Biochemist: What stands out at this site is an arginine, one of two side by side in a loop, next to a patch that is mostly greasy. The target is a DUF1573 domain-containing protein from an uncultured Alistipes species, possibly just one domain of it. The binder is a nanobody. Residues are numbered straight along each chain, not by an antibody scheme.

Target sequence: MRRRGPLAICCAALLFAGSCGRQQTAVPEQPVAVRTVTVTDSLLLRGGSDTIRLGRLHEGERARVGLQLRNGTDRPMVMLQHELTCGCIALEYDRRPVKPSEALSMQIDFDTRGLYGWQLKLFRLLPAGAREPLRIYVEAEVE

Starting nanobody sequence: EVQLVESGGGLVQAGGSLRLSCVASGINIEDSLMAWYRQPPGNERDWVATIFRKQTTYADSVKGRFTVSRDNAKNTLYLQMNSLEPEDTATYYCWDLGRDIWGQGTLVTVSS

A model of the two together, with the target as the first chain:
């Protein structure tokens, strides 16, 4: 008899209603490969590049990679613009100014639909005050 | 001597609009990296918007409602705040990020 009360409460409508539509929070905590790049005054002046190597992927996979841009300057760092060269790359990040020694966390999504063979995809990051962009290459072999 | 002075704060009803000004002296803000922050009562300062030259970015909580702009002739940074909500109640500060100079702040109170 009383177990049906817990089953009615276990309809978990309360718990599921609270969490059901937004379980996206669990996905952002999912461990992914993380690449760290330190943004220095030299990098802001002269630019730089980094390559994130994903290895072998199957066509149709969506690969997710974390990029940490550590503020190696003594001033706040602001990511004002980015430039994508392929619709296959999507970026997510907070545009809040980043204090010295802290990092901007960026999620990179690489969509392999319609891609085959060796892939090298470029996107550019342009922090405020940079004279040259930081160039990020995403490399994979798509089977 | 570099100085930033905010003004335009006050009491406004929910759904209303308000424009804040930040007048700079001693510097030319046309090429300055500038931001608006706000400090709600009893809380830490929180980022609102950033402007550098013609580029702007906004916190998600204000995107679509607030607009930052600059009038170079008046050496003044603006924050246009539309569709105000009680949670927008805060002291608003402008900040020159490169020089690490803050204004004194202007209080905005949004009543329900």
């Amino acid at each position: 008899m009383r177990r049906r009360g817990p089953l009615a409460i276990c309809c978990a409508a309360l718990l599921f209603a609270g969490s059901c539509g937004r379980q996206q929070t669990a996905v952002p905590e999912q461990p992914v490969a993380v690449r760290t790049v330190t943004v220095t005054d030299s990098l802001l002046l002269r630019g730089g590049s980094d390559t994130i190597r994903l290895g072998r992927l199957h066509e149709g996979e969506r690969a997710r990679v974390g990029l940490q841009l550590r503020n190696g300057t003594d001033r706040p760092m602001v990511m004002l613009q980015h430039e994508l060269t392929c619709g296959c790359i999507a970026l997510e990040y907070d545009r809040r100014p980043v204090k010295p020694s802290e990092a901007l966390s960026m999620q990179i999504d690489f969509d392999t639909r319609g891609l085959y063979g060796w892939q090298l995809k470029l996107f550019r990051l342009l922090p405020a005050g940079a004279r040259e962009p930081l160039r990020i290459y995403v490399e994979a072999e798509v089977e | 001597e570099v100085q930033l002075v905010e003004s335009g704060g006050g009491l406004v009803q929910a759904g209303g609009s308000l424009r804040l000004s930040c007048v700079a002296s001693g510097i030319n803000i046309e090429d300055s990296l500038m931001a608006w922050y706000r400090q709600p009562p009893g809380n830490e300062r929180d980022w609102v918007a950033t402007i550098f030259r013609k580029q702007t970015t906004y916190a998600d909580s204000v995107k679509g409602r607030f607009t930052v702009s600059r009038d170079n002739a008046k050496n003044t940074l603006y924050l246009q705040m539309n569709s105000l909500e009680p949670e927008d109640t805060a002291t608003y500060y402008c900040w020159d990020l490169g020089r690490d100079i803050w204004g004194q702040g202007t209080l905005v109170t949004v009543s329900s």

Structural biologist: That arginine is R96 on the target, and the binder's D46, a framework residue, forms a salt bridge with it. Beside D46, the binder's W47 lies against target R95, R96 and P97. The CDRs cover the greasier ground: L33 in CDR1 meets V78 and A128, F52 in CDR2 sits on L80, and W95 and L97 in CDR3 touch P76 and P97. Two polar CDR2 residues complete the interface, Q55 at Q81 and T57 at R95. All of this, structures and binding effects alike, comes from a computer model's scoring of the interface; nothing here was measured.

Biochemist: Start in CDR2, with Q to I at position 55. Does this mutant lose affinity for the target?

Structural biologist: No, it is predicted to gain affinity, so I55 joins the parent. The binder's Q55 hydrogen-bonds to target Q81 and rests against it. I55 gives up that bond but touches both L80 and Q81. The likely reason is that a greasy side chain suits L80 better than an amide does.

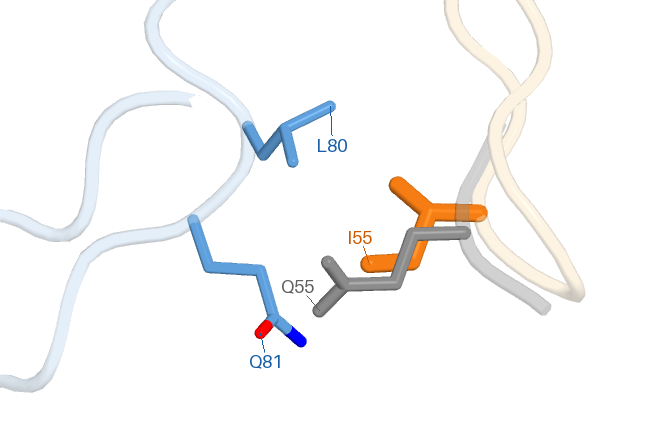
Close-up of Q to I at position 55, with target residues L80 and Q81. These views use one predicted model apiece and draw its polar contacts as dashes; some don't hold up in repeat predictions, and the text doesn't count them.

Biochemist: Now I to V at position 55, one carbon shorter. What's the likely effect?

Structural biologist: Likely no real change in predicted binding, so the parent keeps I55. V55 still reaches L80 and Q81 on the target. Both side chains are branched and greasy, which probably makes them interchangeable here.

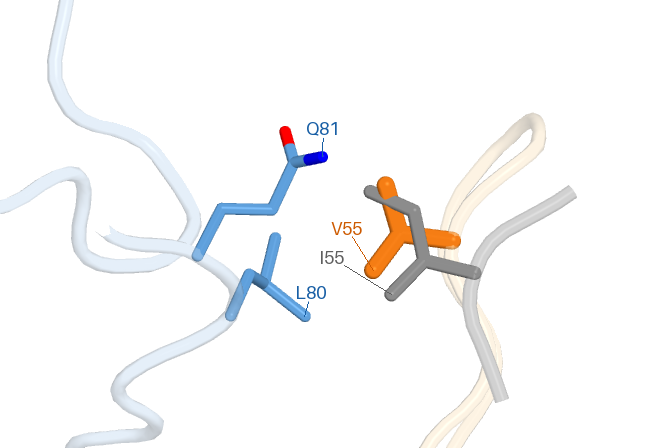
Close-up of I to V at position 55, with target residues L80 and Q81.

Biochemist: Next, a double mutant: T to P at position 57 in CDR2, and L to F at position 97 in CDR3. Does the pair favour or disfavour binding?

Structural biologist: It disfavours binding, by the model's estimate, and the parent stands. P57 still touches target R95, as T57 does. The visible shift is at 97: the parent's L97 nestles against P76 and P97, whereas F97 turns to V78 and A128. The bulkier ring may fit poorly between the prolines, but with two swaps made together, the blame can't be assigned.

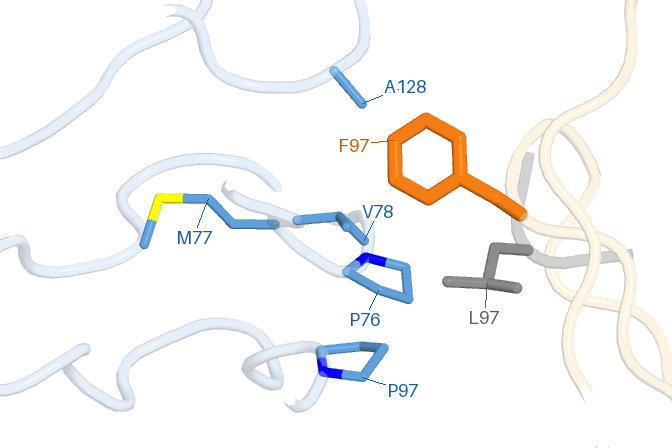
Close-up of L to F at position 97, with target residues P76, M77, V78, P97 and A128.

Biochemist: Another pair: L to F at position 33 in CDR1, with I to P at position 55. Could that boost the binder's hold on the target?

Structural biologist: No, it likely reduces binding, and the predicted loss is large. The parent is unchanged. In the parent, L33 fills in against V78 and A128 while I55 covers L80 and Q81. With both replaced, the model no longer settles on a reliable docking, so there are no new contacts to read. Either the larger ring or the rigid proline could be responsible; this mutant can't say which.

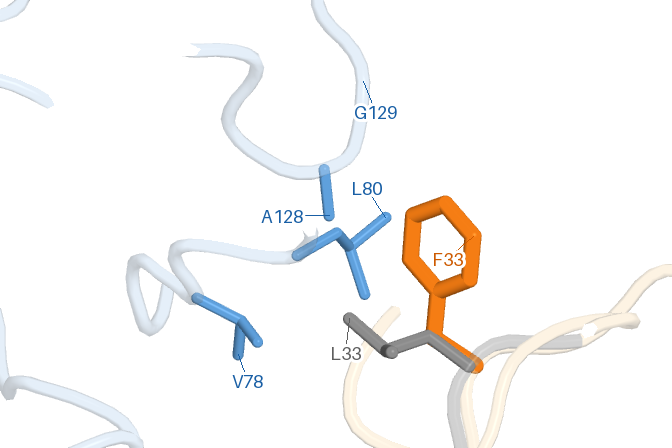
Close-up of L to F at position 33, laid onto the earlier design's pose, with target residues V78, L80, A128 and G129.

Biochemist: Consider T to E at position 50, also in CDR2. Assuming this mutant were built, would it beat the parent?

Structural biologist: Probably not; it is predicted to fall far short, and the parent stays. T50 makes only slight contact with target V78 and P97, yet putting E there costs the model its confidence in the docking. A plausible reason is that a negative charge is unwelcome beside those two nonpolar residues.

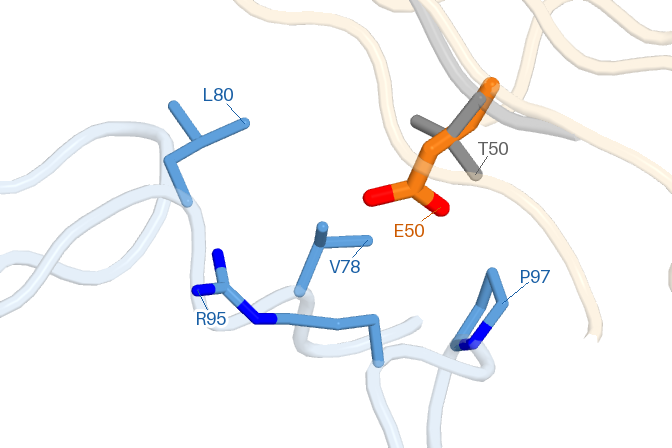
Close-up of T to E at position 50, laid onto the earlier design's pose, with target residues V78, L80, R95 and P97.

Biochemist: Back to CDR1, with L to V at position 33 and nothing else. Does this mutant lose affinity?

Structural biologist: Yes, the model predicts a large loss, so L33 stays in the parent. L33 sits against V78 and A128 on the target, and with V33 the docking again becomes unreliable. V is just as greasy but smaller, so the likely problem is size: it may not fill the space that L does.

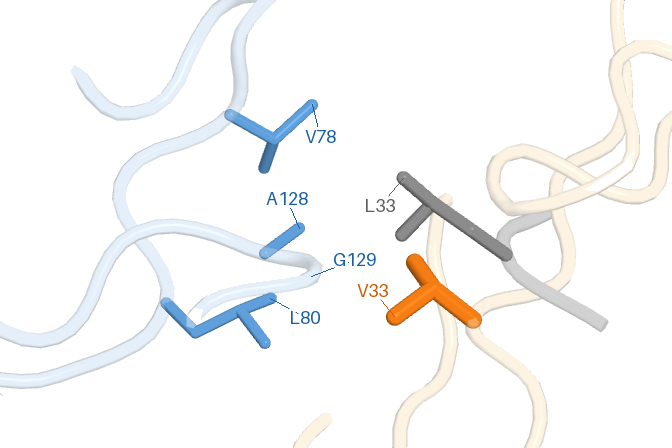
Close-up of L to V at position 33, with target residues V78, L80, A128 and G129.

Biochemist: Combine T to E at position 50 with L to Q at position 97. What's the likely effect of that pair?

Structural biologist: Likely a large loss in predicted binding, and the parent is kept. The binder is modelled in a different pose altogether. There E50 pairs with target R135 in a salt bridge and hydrogen-bonds to S49 and Y137, while Q97 hydrogen-bonds to T51. So the new polar groups do find partners, but away from the original site. The model still ranks that arrangement well below the parent's, a reminder that more polar bonds don't guarantee a better interface.

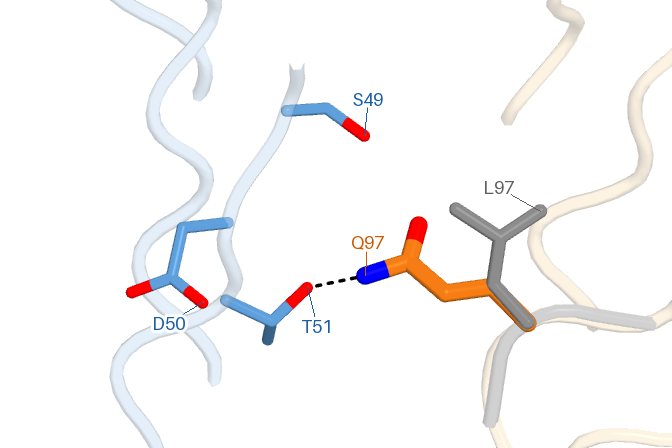
Close-up of L to Q at position 97, with the old binder laid onto the new pose and target residues S49, D50 and T51.

Biochemist: Then F to W at position 52 in CDR2, together with L to M at position 97. Does that favour or disfavour binding?

Structural biologist: It does neither, as far as the model can tell, and the parent remains as it was. W52 stays on target L80, just as F52 does. M97 keeps P76 and P97 and also touches V78. Both swaps preserve the greasy character of their positions, which probably explains the level result, though a small gain from one could be hiding a small loss from the other.

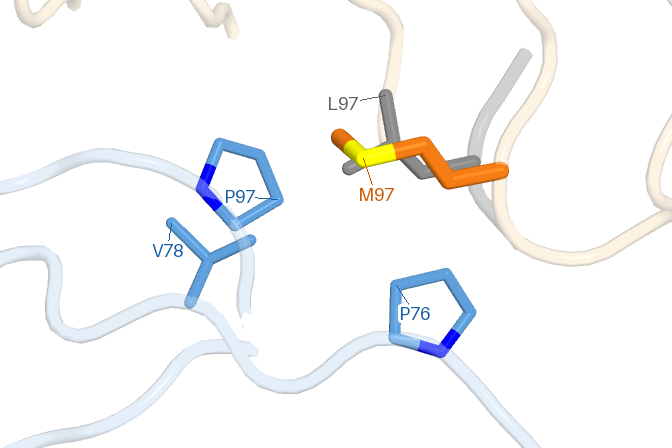
Close-up of L to M at position 97, with target residues P76, V78 and P97.

Biochemist: What about L to Q at position 97 by itself? Could it boost binding?

Structural biologist: No, it likely reduces binding, again by a wide predicted margin. The parent keeps L97. Without E50 alongside, this is a clean test of the position: L97 rests on P76 and P97, and replacing it with Q leaves no docking the model trusts. Q is close to M in length, so polarity is the likelier fault. An amide gains little from two prolines.

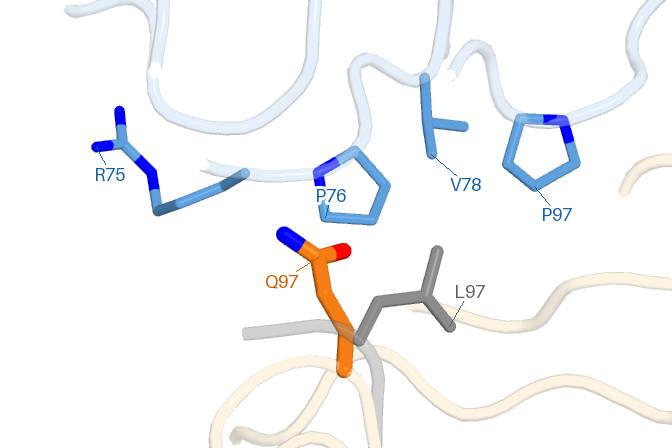
Close-up of L to Q at position 97, with target residues R75, P76, V78 and P97.

Biochemist: Take F to Y at position 52, which adds one hydroxyl to the ring. Assuming it were built, would this mutant beat the parent?

Structural biologist: Probably not; the two are predicted to be even, so F52 remains. Y52 covers target L80 as F52 does. The aromatic ring is retained, and the hydroxyl seems to bring neither a new contact nor a penalty.

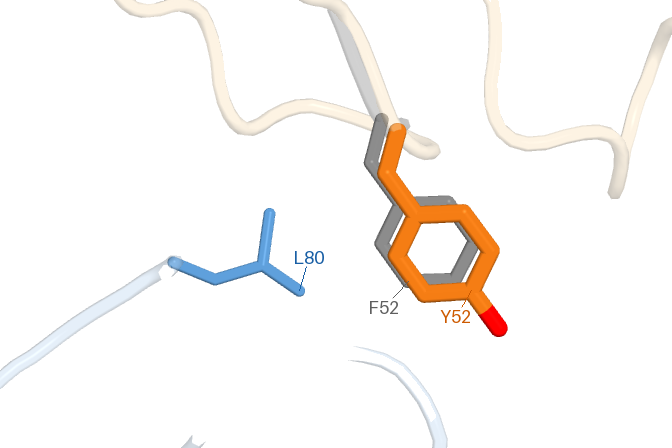
Close-up of F to Y at position 52, with target residue L80.

Biochemist: Two CDR2 swaps at once: F to I at position 52 and I to A at position 55. Does the mutant lose affinity?

Structural biologist: Yes, a large loss is predicted, and the parent holds. I52 still touches target L80, but A55 has no lasting contact with the target, where I55 had met L80 and Q81. The short A side chain probably leaves that area uncovered. Losing the ring at 52 may matter too, and this pair doesn't separate them.

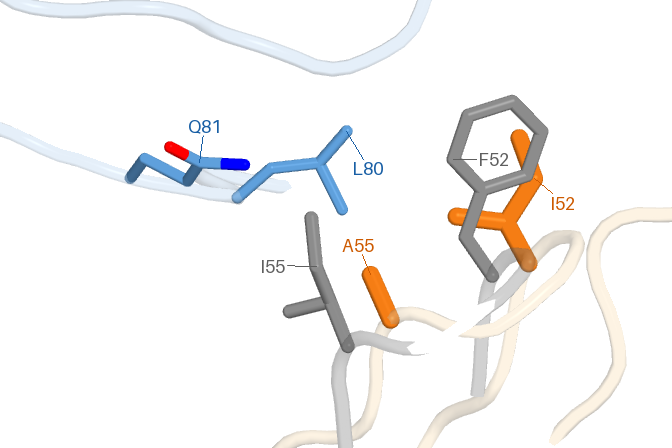
Close-up of F to I at position 52 and I to A at position 55, with target residues L80 and Q81.

Biochemist: Now I to L at position 29 in CDR1, with G to W at position 98 in CDR3. What's the likely effect?

Structural biologist: Likely a gain in predicted binding, so both L29 and W98 enter the parent. Position 29 has no steady contact with the target before or after. G98 has none either, but W98 reaches R75, A128 and G129, and the binder's unchanged Y37 now touches P97. The contacts suggest that the large aromatic surface of W98 does the work, but L29 came with it, so that remains an inference.

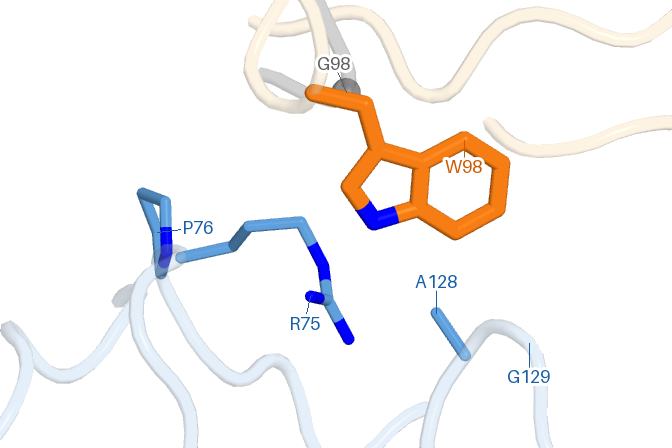
Close-up of G to W at position 98, with target residues R75, P76, A128 and G129.

Biochemist: On that updated parent, try T to L at position 57. Does it favour or disfavour binding?

Structural biologist: It favours binding, according to the model, and L57 is carried forward. T57 touches only R95 on the target; L57 keeps that contact and adds L80. The longer, greasier side chain probably gains by covering more nonpolar surface.

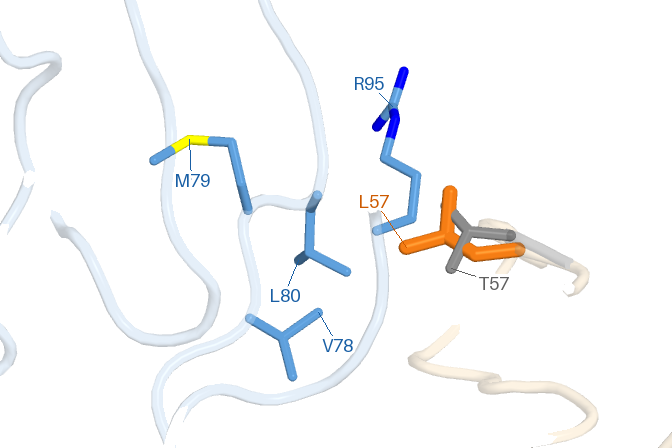
Close-up of T to L at position 57, with target residues V78, M79, L80 and R95.

Biochemist: The surroundings have changed, so ask again about F to Y at position 52. Could it boost binding now?

Structural biologist: No, predicted binding likely stays level, and the parent keeps F52. Y52 sits on target L80 as before. Even with L57 and W98 in place, the extra hydroxyl makes no visible difference, which fits a position that mainly needs a ring.

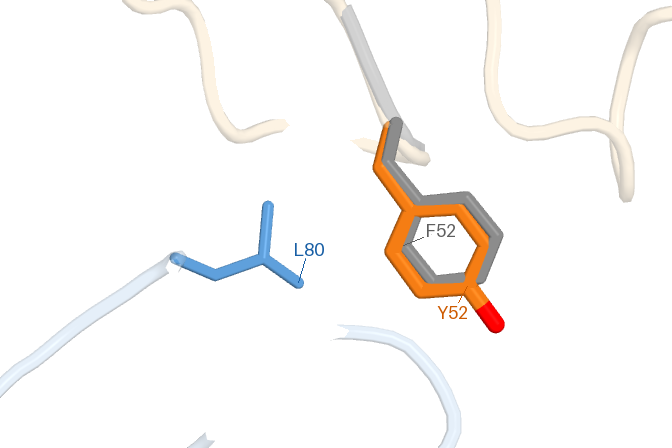
Close-up of F to Y at position 52, with target residue L80.

Biochemist: And a CDR1 pair, E to K at position 30 with D to N at position 31. Assuming this mutant were built, would it beat the parent?

Structural biologist: Probably not; they are predicted to be even, so E30 and D31 stay. Neither position has a steady target contact, before or after. The pair removes two negative charges and adds a positive one, yet the model barely responds, probably because both residues lie too far from the target.

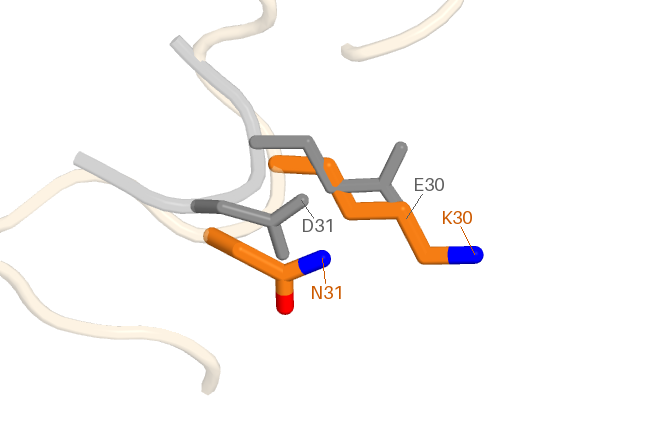
Close-up of E to K at position 30 and D to N at position 31, with no target residue near enough to be drawn.

Biochemist: So which design comes out on top?

Structural biologist: The parent as it now stands: the starting nanobody with L29, I55, L57 and W98. It is predicted to bind far better than the start, with a confidently modelled interface.

Final nanobody sequence: EVQLVESGGGLVQAGGSLRLSCVASGINLEDSLMAWYRQPPGNERDWVATIFRKITLYADSVKGRFTVSRDNAKNTLYLQMNSLEPEDTATYYCWDLWRDIWGQGTLVTVSS

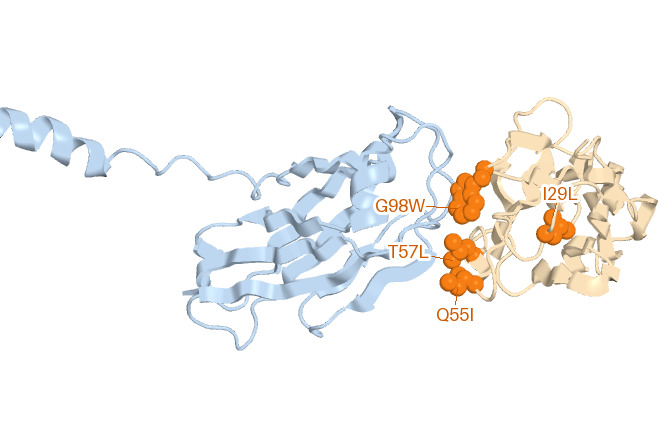
The whole final complex, target in pale blue and binder in pale orange, with the side chains that differ from the start as orange spheres.

Biochemist: What does this target want from a binder, then?

Structural biologist: Mostly well-fitted greasy surface, if the predictions hold. Around target L80, they favor an aromatic ring at 52, where F, Y and W all seem to serve, a branched aliphatic at 55, I or V, and L at 57. Against V78 and A128, position 33 wants L: V alone is too little, and F failed in company with P55. Between P76 and P97, position 97 wants L, or probably M, and Q is a poor choice. W at 98 looks valuable against R75, A128 and G129, though it was only tried alongside L29.

Biochemist: And what should a designer avoid?

Structural biologist: An acid at 50, first of all. A or P at 55 is also risky, although each was tried only with a second swap. D46, facing R96, and the tryptophans at 47 and 95 were never varied, so their contacts argue for keeping them but no mutant tests it. The broader lesson is to match the surface: charge opposite the arginine, greasy side chains of the right size over the nonpolar patch.